A nanobody against DNA polymerase-3 subunit theta from Thorsellia

The target, DNA polymerase-3 subunit theta from Thorsellia, is represented by this sequence: MKTEHNLAKLDTIAQQKLQVDMAASSVAYHEKYQQFVNLAEVSRNQPPELQSYFMERLDYYRQLSQTIGVLESIED

The starting binder is a nanobody of 119 residues: QVQLVESGGGLVQAGGSLRLSCAASGISVSLSIIGWYRQAPGKERELVAGISIDGIVIYYADSVKGRFTISRDNAKNTVYLQMNSLKPEDTAVYYCAAQNLSRSPKLYWGQGTQVTVSS

In silico complex, binder last:
């Protein structure tokens, strides 16, 4: 039996994109601070229909990371 | 240090409205992916609203869509959750959380603010 909440899964694209953005910003962070990250594995873990979106967001976050000052990156 | 402080919770009658605030320090909300989560007694914490760094992605859980609005004011370094048409089912502790591009990629959490909706 289908539930009336199957329409909620049609709206999961926004949630998936948010999670993809989090993954992309994480990769950009690791790259900026020369920390290991397996880009191929991260990309493969994203929903297949959002892998090109992931690469677009990664490019965006890579560029944004270049403009952020060093002091904001010190956490430890 | 990164700190998120929620405020604006309280007791409200069903059908009423509240605006929650999350004041951030140690990170810029303009460089953060922000989420509002809630946890009712005996339930798992759930994401109810989220917004990407540039705002092109906005998420709402189905249970709050059309009633809740996430927004931010970069000048005040603050994130908001406008909650309208509140129901008793919205009763929970509400938390803001952020993943910031300039910090280790993990969610930073506030301490939470209680929202109680009475019949």
């Amino acid at each position: 039996m289908k539930t009336e909440h199957n329409l909620a899964k049609l709206d999961t694209i926004a949630q998936q994109k948010l999670q993809v953005d989090m993954a992309a910003s994480s990769v950009a962070y690791h790259e900026k601070y020369q920390q290991f990250v397996n880009l191929a594995e991260v990309s493969r873990n994203q929903p297949p229909e959002l892998q090109s979106y992931f690469m677009e967001r990664l490019d965006y976050y890579r560029q944004l990371s270049q403009t952020i000052g060093v002091l904001e990156s010190i956490e430890d | 240090q990164v700190q998120l402080v929620e405020s604006g919770g309280g007791l409200v009658q069903a059908g009423g409205s509240l605006r929650l605030s999350c004041a951030a320090s140690g990170i810029s909300v303009s460089l953060s992916i922000i989420g509002w989560y809630r946890q009712a007694p005996g339930k798992e914490r759930e994401l109810v609203a989220g917004i990407s760094i540039d705002g092109i992605v906005i998420y709402y859980a189905d249970s709050v869509k059309g009633r809740f609005t996430i927004s931010r004011d970069n000048a005040k370094n603050t994130v908001y959750l406008q909650m309208n048409s509140l129901k008793p089912e919205d009763t929970a502790v509400y938390y803001c959380a952020a993943q910031n591009l300039s910090r280790s990629p993990k969610l930073y959490w506030g301490q939470g603010t209680q929202v109680t909706v009475s019949s």

The site is largely helical. The nanobody's CDR2 loop lies against target Ala14, Lys17, Leu18, Arg57, Tyr60 and Tyr61, while CDR3 covers target Met22, Ser25, Ser26, Tyr29 and His30. CDR1 and CDR3 both reach the aliphatic pair of target Leu64 and Ile68. Residues are numbered sequentially along each chain, without an antibody scheme.

All structures and binding effects described here are computed rather than measured. Each mutant is made from, and compared with, the best design so far, called the reference.

The predicted binding outcome for Val57Thr with Leu101Arg, relative to the starting design, is a gain. Binder Leu101 touches target Ser25, Tyr61, Leu64 and Ile68. Arginine keeps the latter two contacts, adds target Ala28 and Tyr29, and hydrogen-bonds to Ser65 and the Ala28 backbone. Its aliphatic stem and polar tip seem suited to this mixed surface. Binder Thr57 gives up valine's contacts with target Ala14, Lys17 and Leu18 and only grazes Tyr53. The pose shifts, bringing binder Leu47 against target Gln15 and Leu18 and separating the like charges of binder Asp54 and target Asp21. Neither mutation can be credited alone, and both enter the reference.

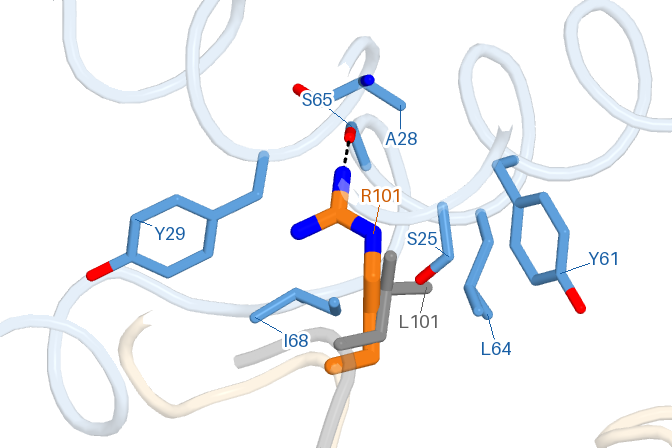
Leu101Arg, with the old side chain gray, the new one orange, and target residues including Ala28, Tyr29, Ser65 and Ile68 blue. Each close-up shows one of several predicted models, with close polar atoms joined by dashes; the text counts only contacts that most of the models share.

The Ile33Ala, Ile53Leu mutant shows far poorer predicted binding. In the reference, binder Ile33 rests on target Asp21 and Met22, and binder Ile53 on target Tyr60, Tyr61 and Leu64. Alanine removes bulk and leucine moves a branch point, so either could loosen the fit, but the mutant has no reliable pose to inspect. The reference stands.

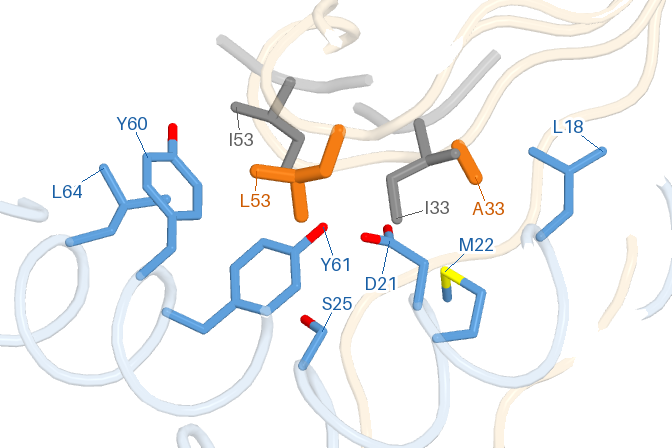
Ile33Ala and Ile53Leu with target Asp21, Met22, Tyr60, Tyr61 and Leu64.

With Gln99Ile and Arg101Gln, the nanobody is predicted to bind far less tightly, and it cannot be placed with confidence. Binder Gln99 normally lies against target Met22 and hydrogen-bonds to its backbone, a bond that an isoleucine side chain cannot make. Glutamine at binder position 101 may also be too short to reach arginine's partners. Neither mutation is kept.

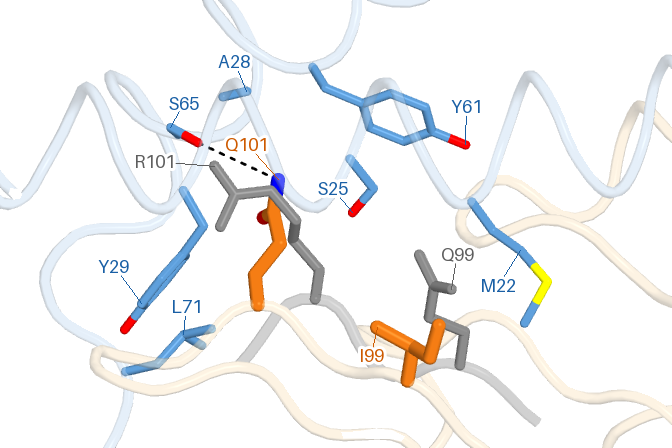
Gln99Ile and Arg101Gln with target Met22, Ala28, Tyr29 and Ser65.

The computed affinity of the Asp54Thr, Leu107Phe mutant decreases sharply, and the pair is dropped. Binder Asp54 forms a salt bridge with target Arg57 and touches Tyr60, while binder Leu107 meets target Met22. Threonine removes the charge, and phenylalanine may crowd the methionine, although no dependable pose confirms either explanation.

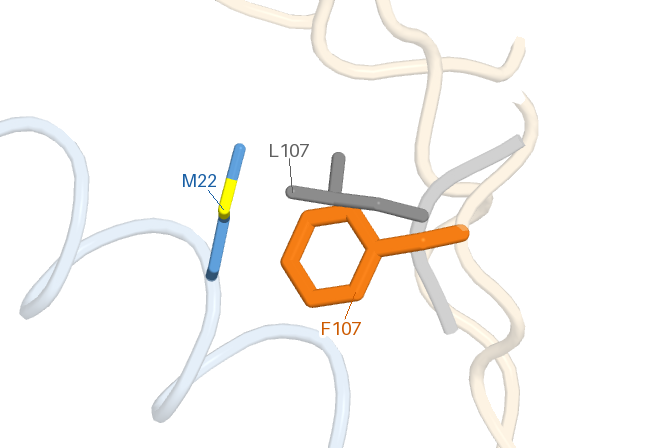
Leu107Phe beside target Met22, with the mutant laid onto the reference pose.

The modelled outcome of Gln99Thr with Arg101Leu is a large loss of binding. Threonine is polar but probably too short to reach the target Met22 backbone, and leucine cannot reproduce arginine's hydrogen bonds to target Ala28 and Ser65. The mutant's placement is uncertain, and the reference is unchanged.

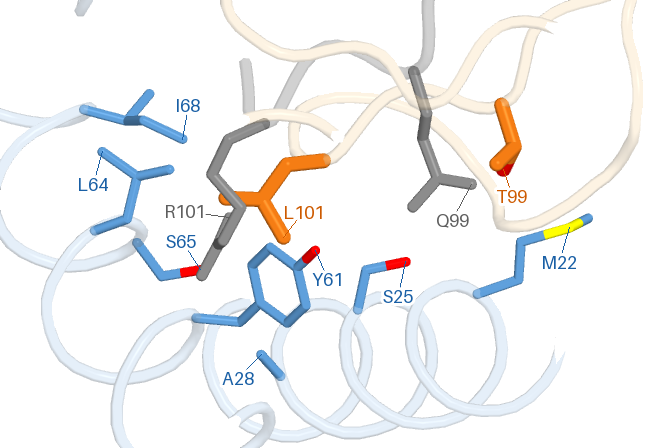
Gln99Thr and Arg101Leu with target Met22, Ala28, Leu64 and Ser65.

The predicted affinity of the Ile53Met, Ser104Arg mutant stays roughly level with the reference. Methionine retains target Tyr61 but loses Tyr60 and Leu64. Binder position 104 exchanges a backbone hydrogen bond with target Tyr29 for a salt bridge to target Asp76. Elsewhere, binder Thr57 gains contact with target Ala14 and Leu18, while binder Tyr59 loses its hydrogen bond to target Asp21. The gains and losses plausibly cancel, and the pair is not adopted.

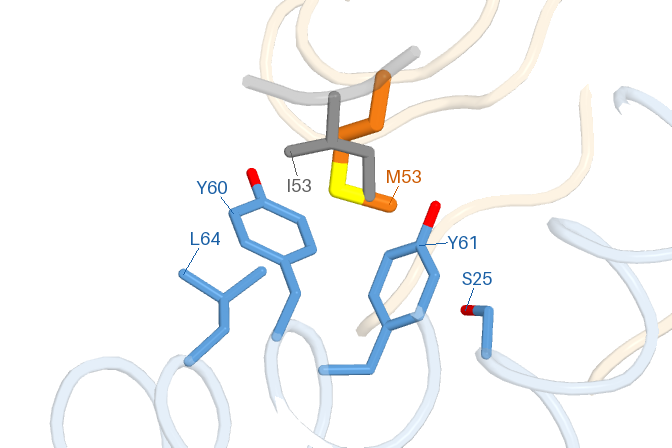
Ile53Met with target Ser25, Tyr60, Tyr61 and Leu64.

For Ile33Asn with Gln99Ile, the computed outcome against the reference is a large loss. The mutations reverse the chemistry of two binder residues touching target Met22: a hydrophobic side chain becomes an amide, and a hydrogen-bonding amide becomes hydrophobic. The two roles do not seem interchangeable. No trustworthy pose emerges, and both mutations are discarded.

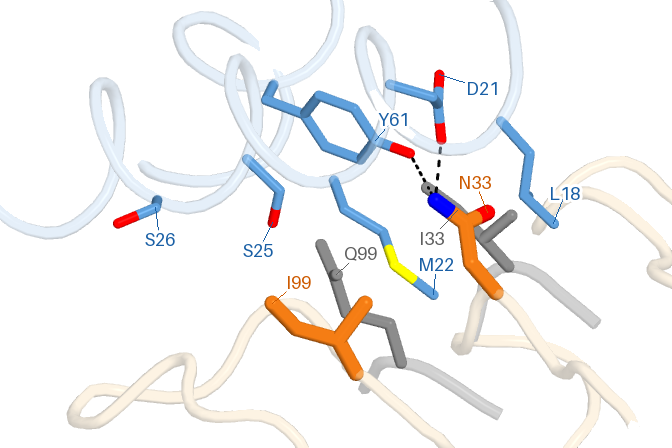
Ile33Asn and Gln99Ile with target Leu18, Asp21, Met22 and Ser25.

The Gln99Ile, Arg101Leu mutant shows much poorer modelled binding and is set aside. Both side chains become purely aliphatic, unable to hydrogen-bond to target Met22, Ala28 or Ser65, and the binding geometry is unresolved. Because the starting nanobody docks with Leu101, suspicion falls on Ile99, though the comparison does not isolate it.

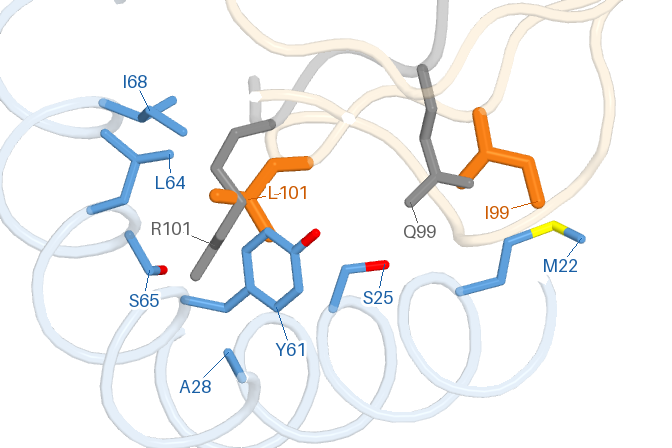
Gln99Ile and Arg101Leu with target Met22, Ala28, Ser65 and Ile68.

With Gln99Met and Arg101Phe, the nanobody is expected to bind less tightly. Binder Met99 still touches target Met22, and binder Phe101 spreads over target Ser25, Ala28, Tyr61, Leu64, Ser65 and Ile68. Both positions lose their hydrogen bonds, however, and binder Leu47 leaves target Gln15 and Leu18. Unbranched methionine may mimic glutamine's shape better than isoleucine or threonine does, but nonpolar contact apparently falls short of replacing the polar bonds. The reference is retained.

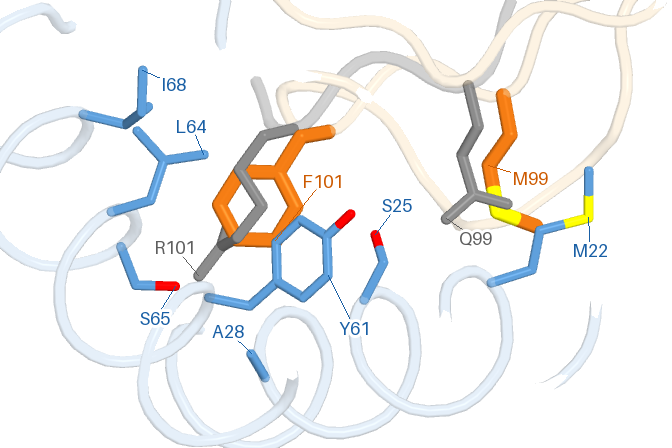
Gln99Met and Arg101Phe with target Met22, Tyr61, Leu64 and Ile68.

The predicted affinity of the Arg101Phe, Pro105Ala mutant decreases greatly, and neither mutation is carried forward. Binder Pro105 sits against target Ser26, Tyr29 and His30, and alanine offers less surface and a more flexible backbone. Phenylalanine again removes arginine's hydrogen-bonding group. The preceding mutant has a defined pose with Phe101 and this one does not, which suggests that the proline helps hold CDR3 in place.

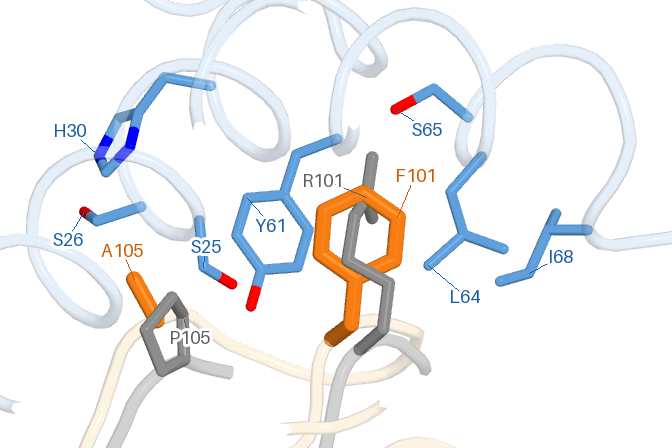
Arg101Phe and Pro105Ala with target Ser26, His30, Tyr61 and Leu64.

The computed outcome of Ile33Pro with Arg101Lys is a severe loss of binding. Proline may distort the binder backbone facing target Asp21 and Met22. Lysine preserves the charge but lacks the broad guanidinium group that probably lets arginine bridge target Ala28 and Ser65. With no credible pose these remain inferences, and the reference holds.

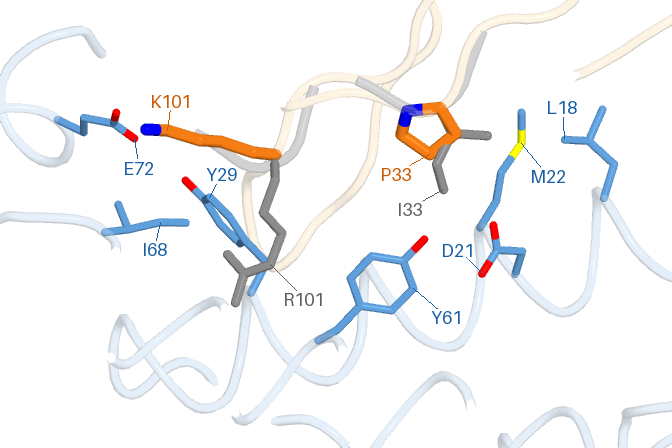
Ile33Pro and Arg101Lys, laid onto the reference pose, with target Asp21, Met22, Tyr29 and Ile68.

The modelled affinity of the Tyr59Asp, Ser102Leu mutant sinks far below the reference. Binder Tyr59 lies along target Ala14, Lys17 and Leu18 and hydrogen-bonds to Asp21 and Tyr53. Aspartate removes the ring and could be repelled by target Asp21. Leucine, meanwhile, cannot replace the hydrogen bond from binder Ser102 to target Glu72. The mutant finds no clear position and is rejected.

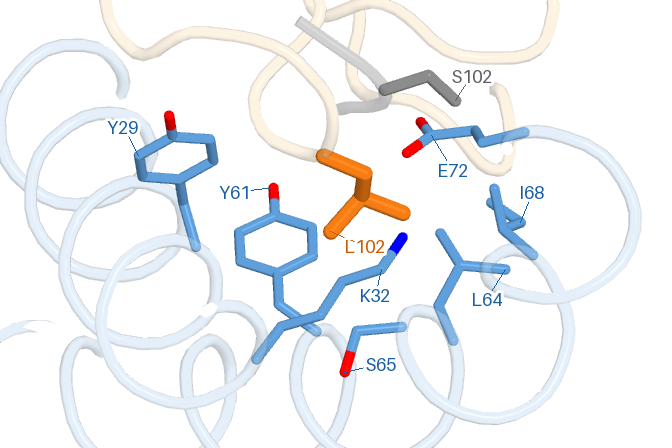
Ser102Leu with target Tyr29, Lys32, Ile68 and Glu72.

For Ser30Asn with Ile58Thr, the predicted binding outcome against the reference is a gain. Neither binder position makes steady contact with the target, before or after, so their own contacts do not explain it. Elsewhere, binder Ser52 acquires hydrogen bonds to target Asp21, Arg57 and Tyr61, while binder Leu31 loses target Leu64. A small adjustment of the loops may be responsible, although it cannot be assigned to either mutation. Both enter the reference.

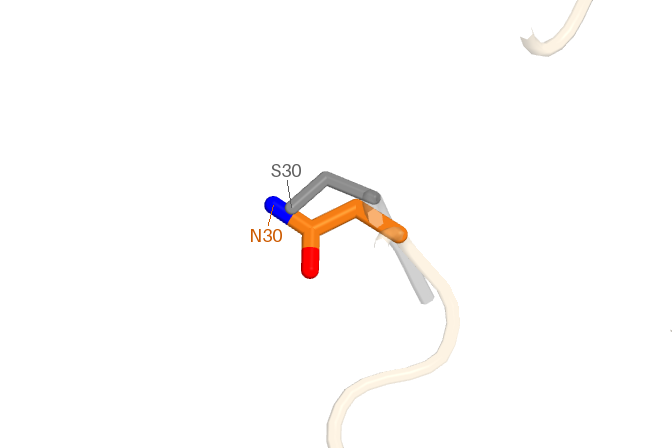
Ser30Asn, with no target residue close enough to be drawn.

The Asp54Tyr, Tyr59Phe mutant shows far poorer computed binding than this new reference. Tyrosine at binder position 54 cannot form the salt bridge to target Arg57, and binder Phe59 lacks the hydroxyl that bonds to target Asp21 and Tyr53. Aromatic surface seems a poor substitute for these polar groups. The pose is undetermined, and the pair is not kept.

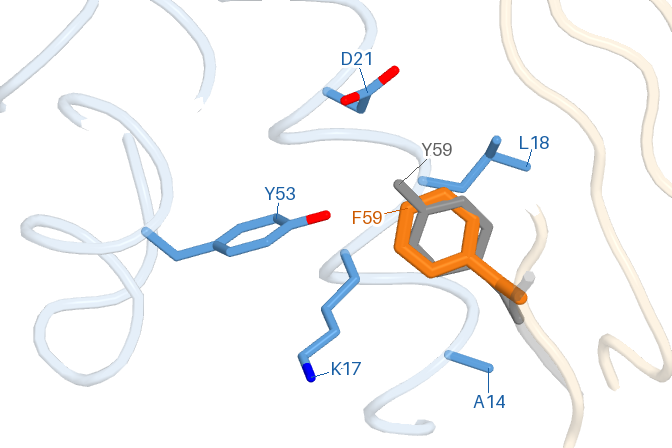
Tyr59Phe with target Lys17, Leu18, Asp21 and Tyr53.

With Ile33Asn and Ser52His, the nanobody is predicted to bind much less tightly. The small hydroxyl of binder Ser52 sits among target Asp21, Arg57 and Tyr61, where an imidazole ring may not fit. Asparagine also makes the binder's hydrophobic contact with target Met22 polar. No reliable structure separates these effects, and the reference remains.

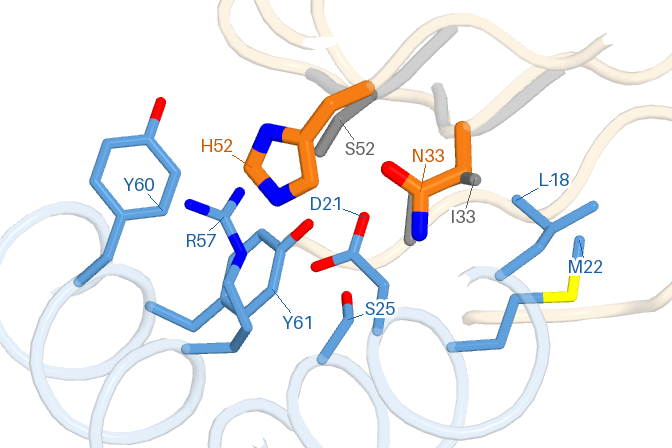
Ile33Asn and Ser52His, laid onto the reference pose, with target Asp21, Met22, Arg57 and Tyr61.

The modelled affinity of the Pro105Asp, Tyr108Asp mutant decreases steeply. Binder Asp105 keeps none of proline's steady contacts with target Ser26, Tyr29 and His30, and binder position 108 has no lasting contact in either form. The pose shifts: binder Arg101 leaves target Ala28 and bonds to Ser25, and binder Ile53 loses target Leu64. Loss of the proline ring, the added charge, or both may unsettle CDR3. The pair is discarded.

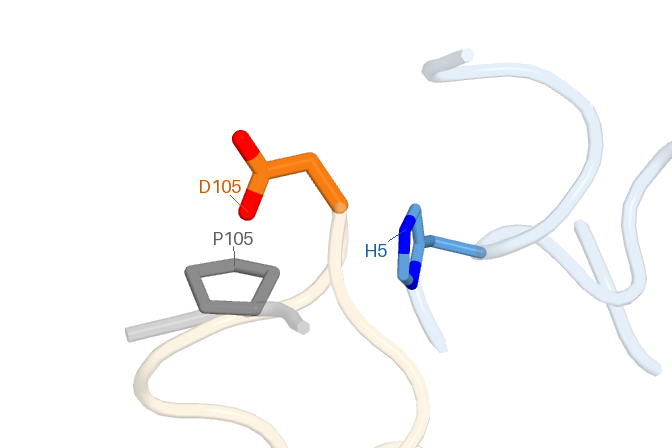
Pro105Asp with target His5, the reference binder laid onto the new pose.

The best design overall carries Ser30Asn, Val57Thr, Ile58Thr and Leu101Arg. It is predicted to bind far better than the starting nanobody, through a confidently modelled interface. Its sequence is: QVQLVESGGGLVQAGGSLRLSCAASGISVNLSIIGWYRQAPGKERELVAGISIDGITTYYADSVKGRFTISRDNAKNTVYLQMNSLKPEDTAVYYCAAQNRSRSPKLYWGQGTQVTVSS

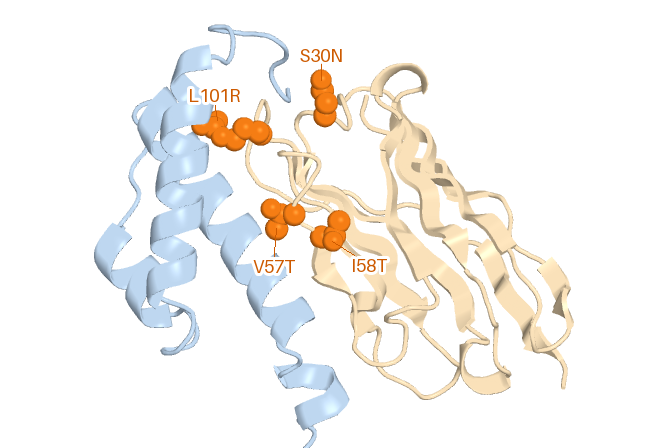
The final complex, with the target pale blue, the binder pale orange, and side chains that differ from the start as orange spheres.

For this target, the predictions favor side chains that combine close contact with hydrogen bonding. In the binder's CDR3, these are Gln99 against target Met22 and Arg101 between target Ala28 and Ser65, supported by a rigid Pro105 and a small polar Ser102. In CDR2, they favor a compact hydroxyl at 52, an acid at 54 facing target Arg57, and a tyrosine at 59 reaching target Asp21 and Tyr53. Binder Ile33, Leu47, Ile53 and Leu107 supply the surrounding aliphatic contact, and the polar pair Asn30 and Thr58 appears to help indirectly.

Because the mutations come in pairs, these individual preferences are inferred. With that caution, the predictions disfavor stripping hydrogen-bonding groups from the interface, placing a beta-branched residue at binder position 99, enlarging Ser52, replacing Pro105, or exchanging Ile33 for a small, polar or backbone-constraining residue.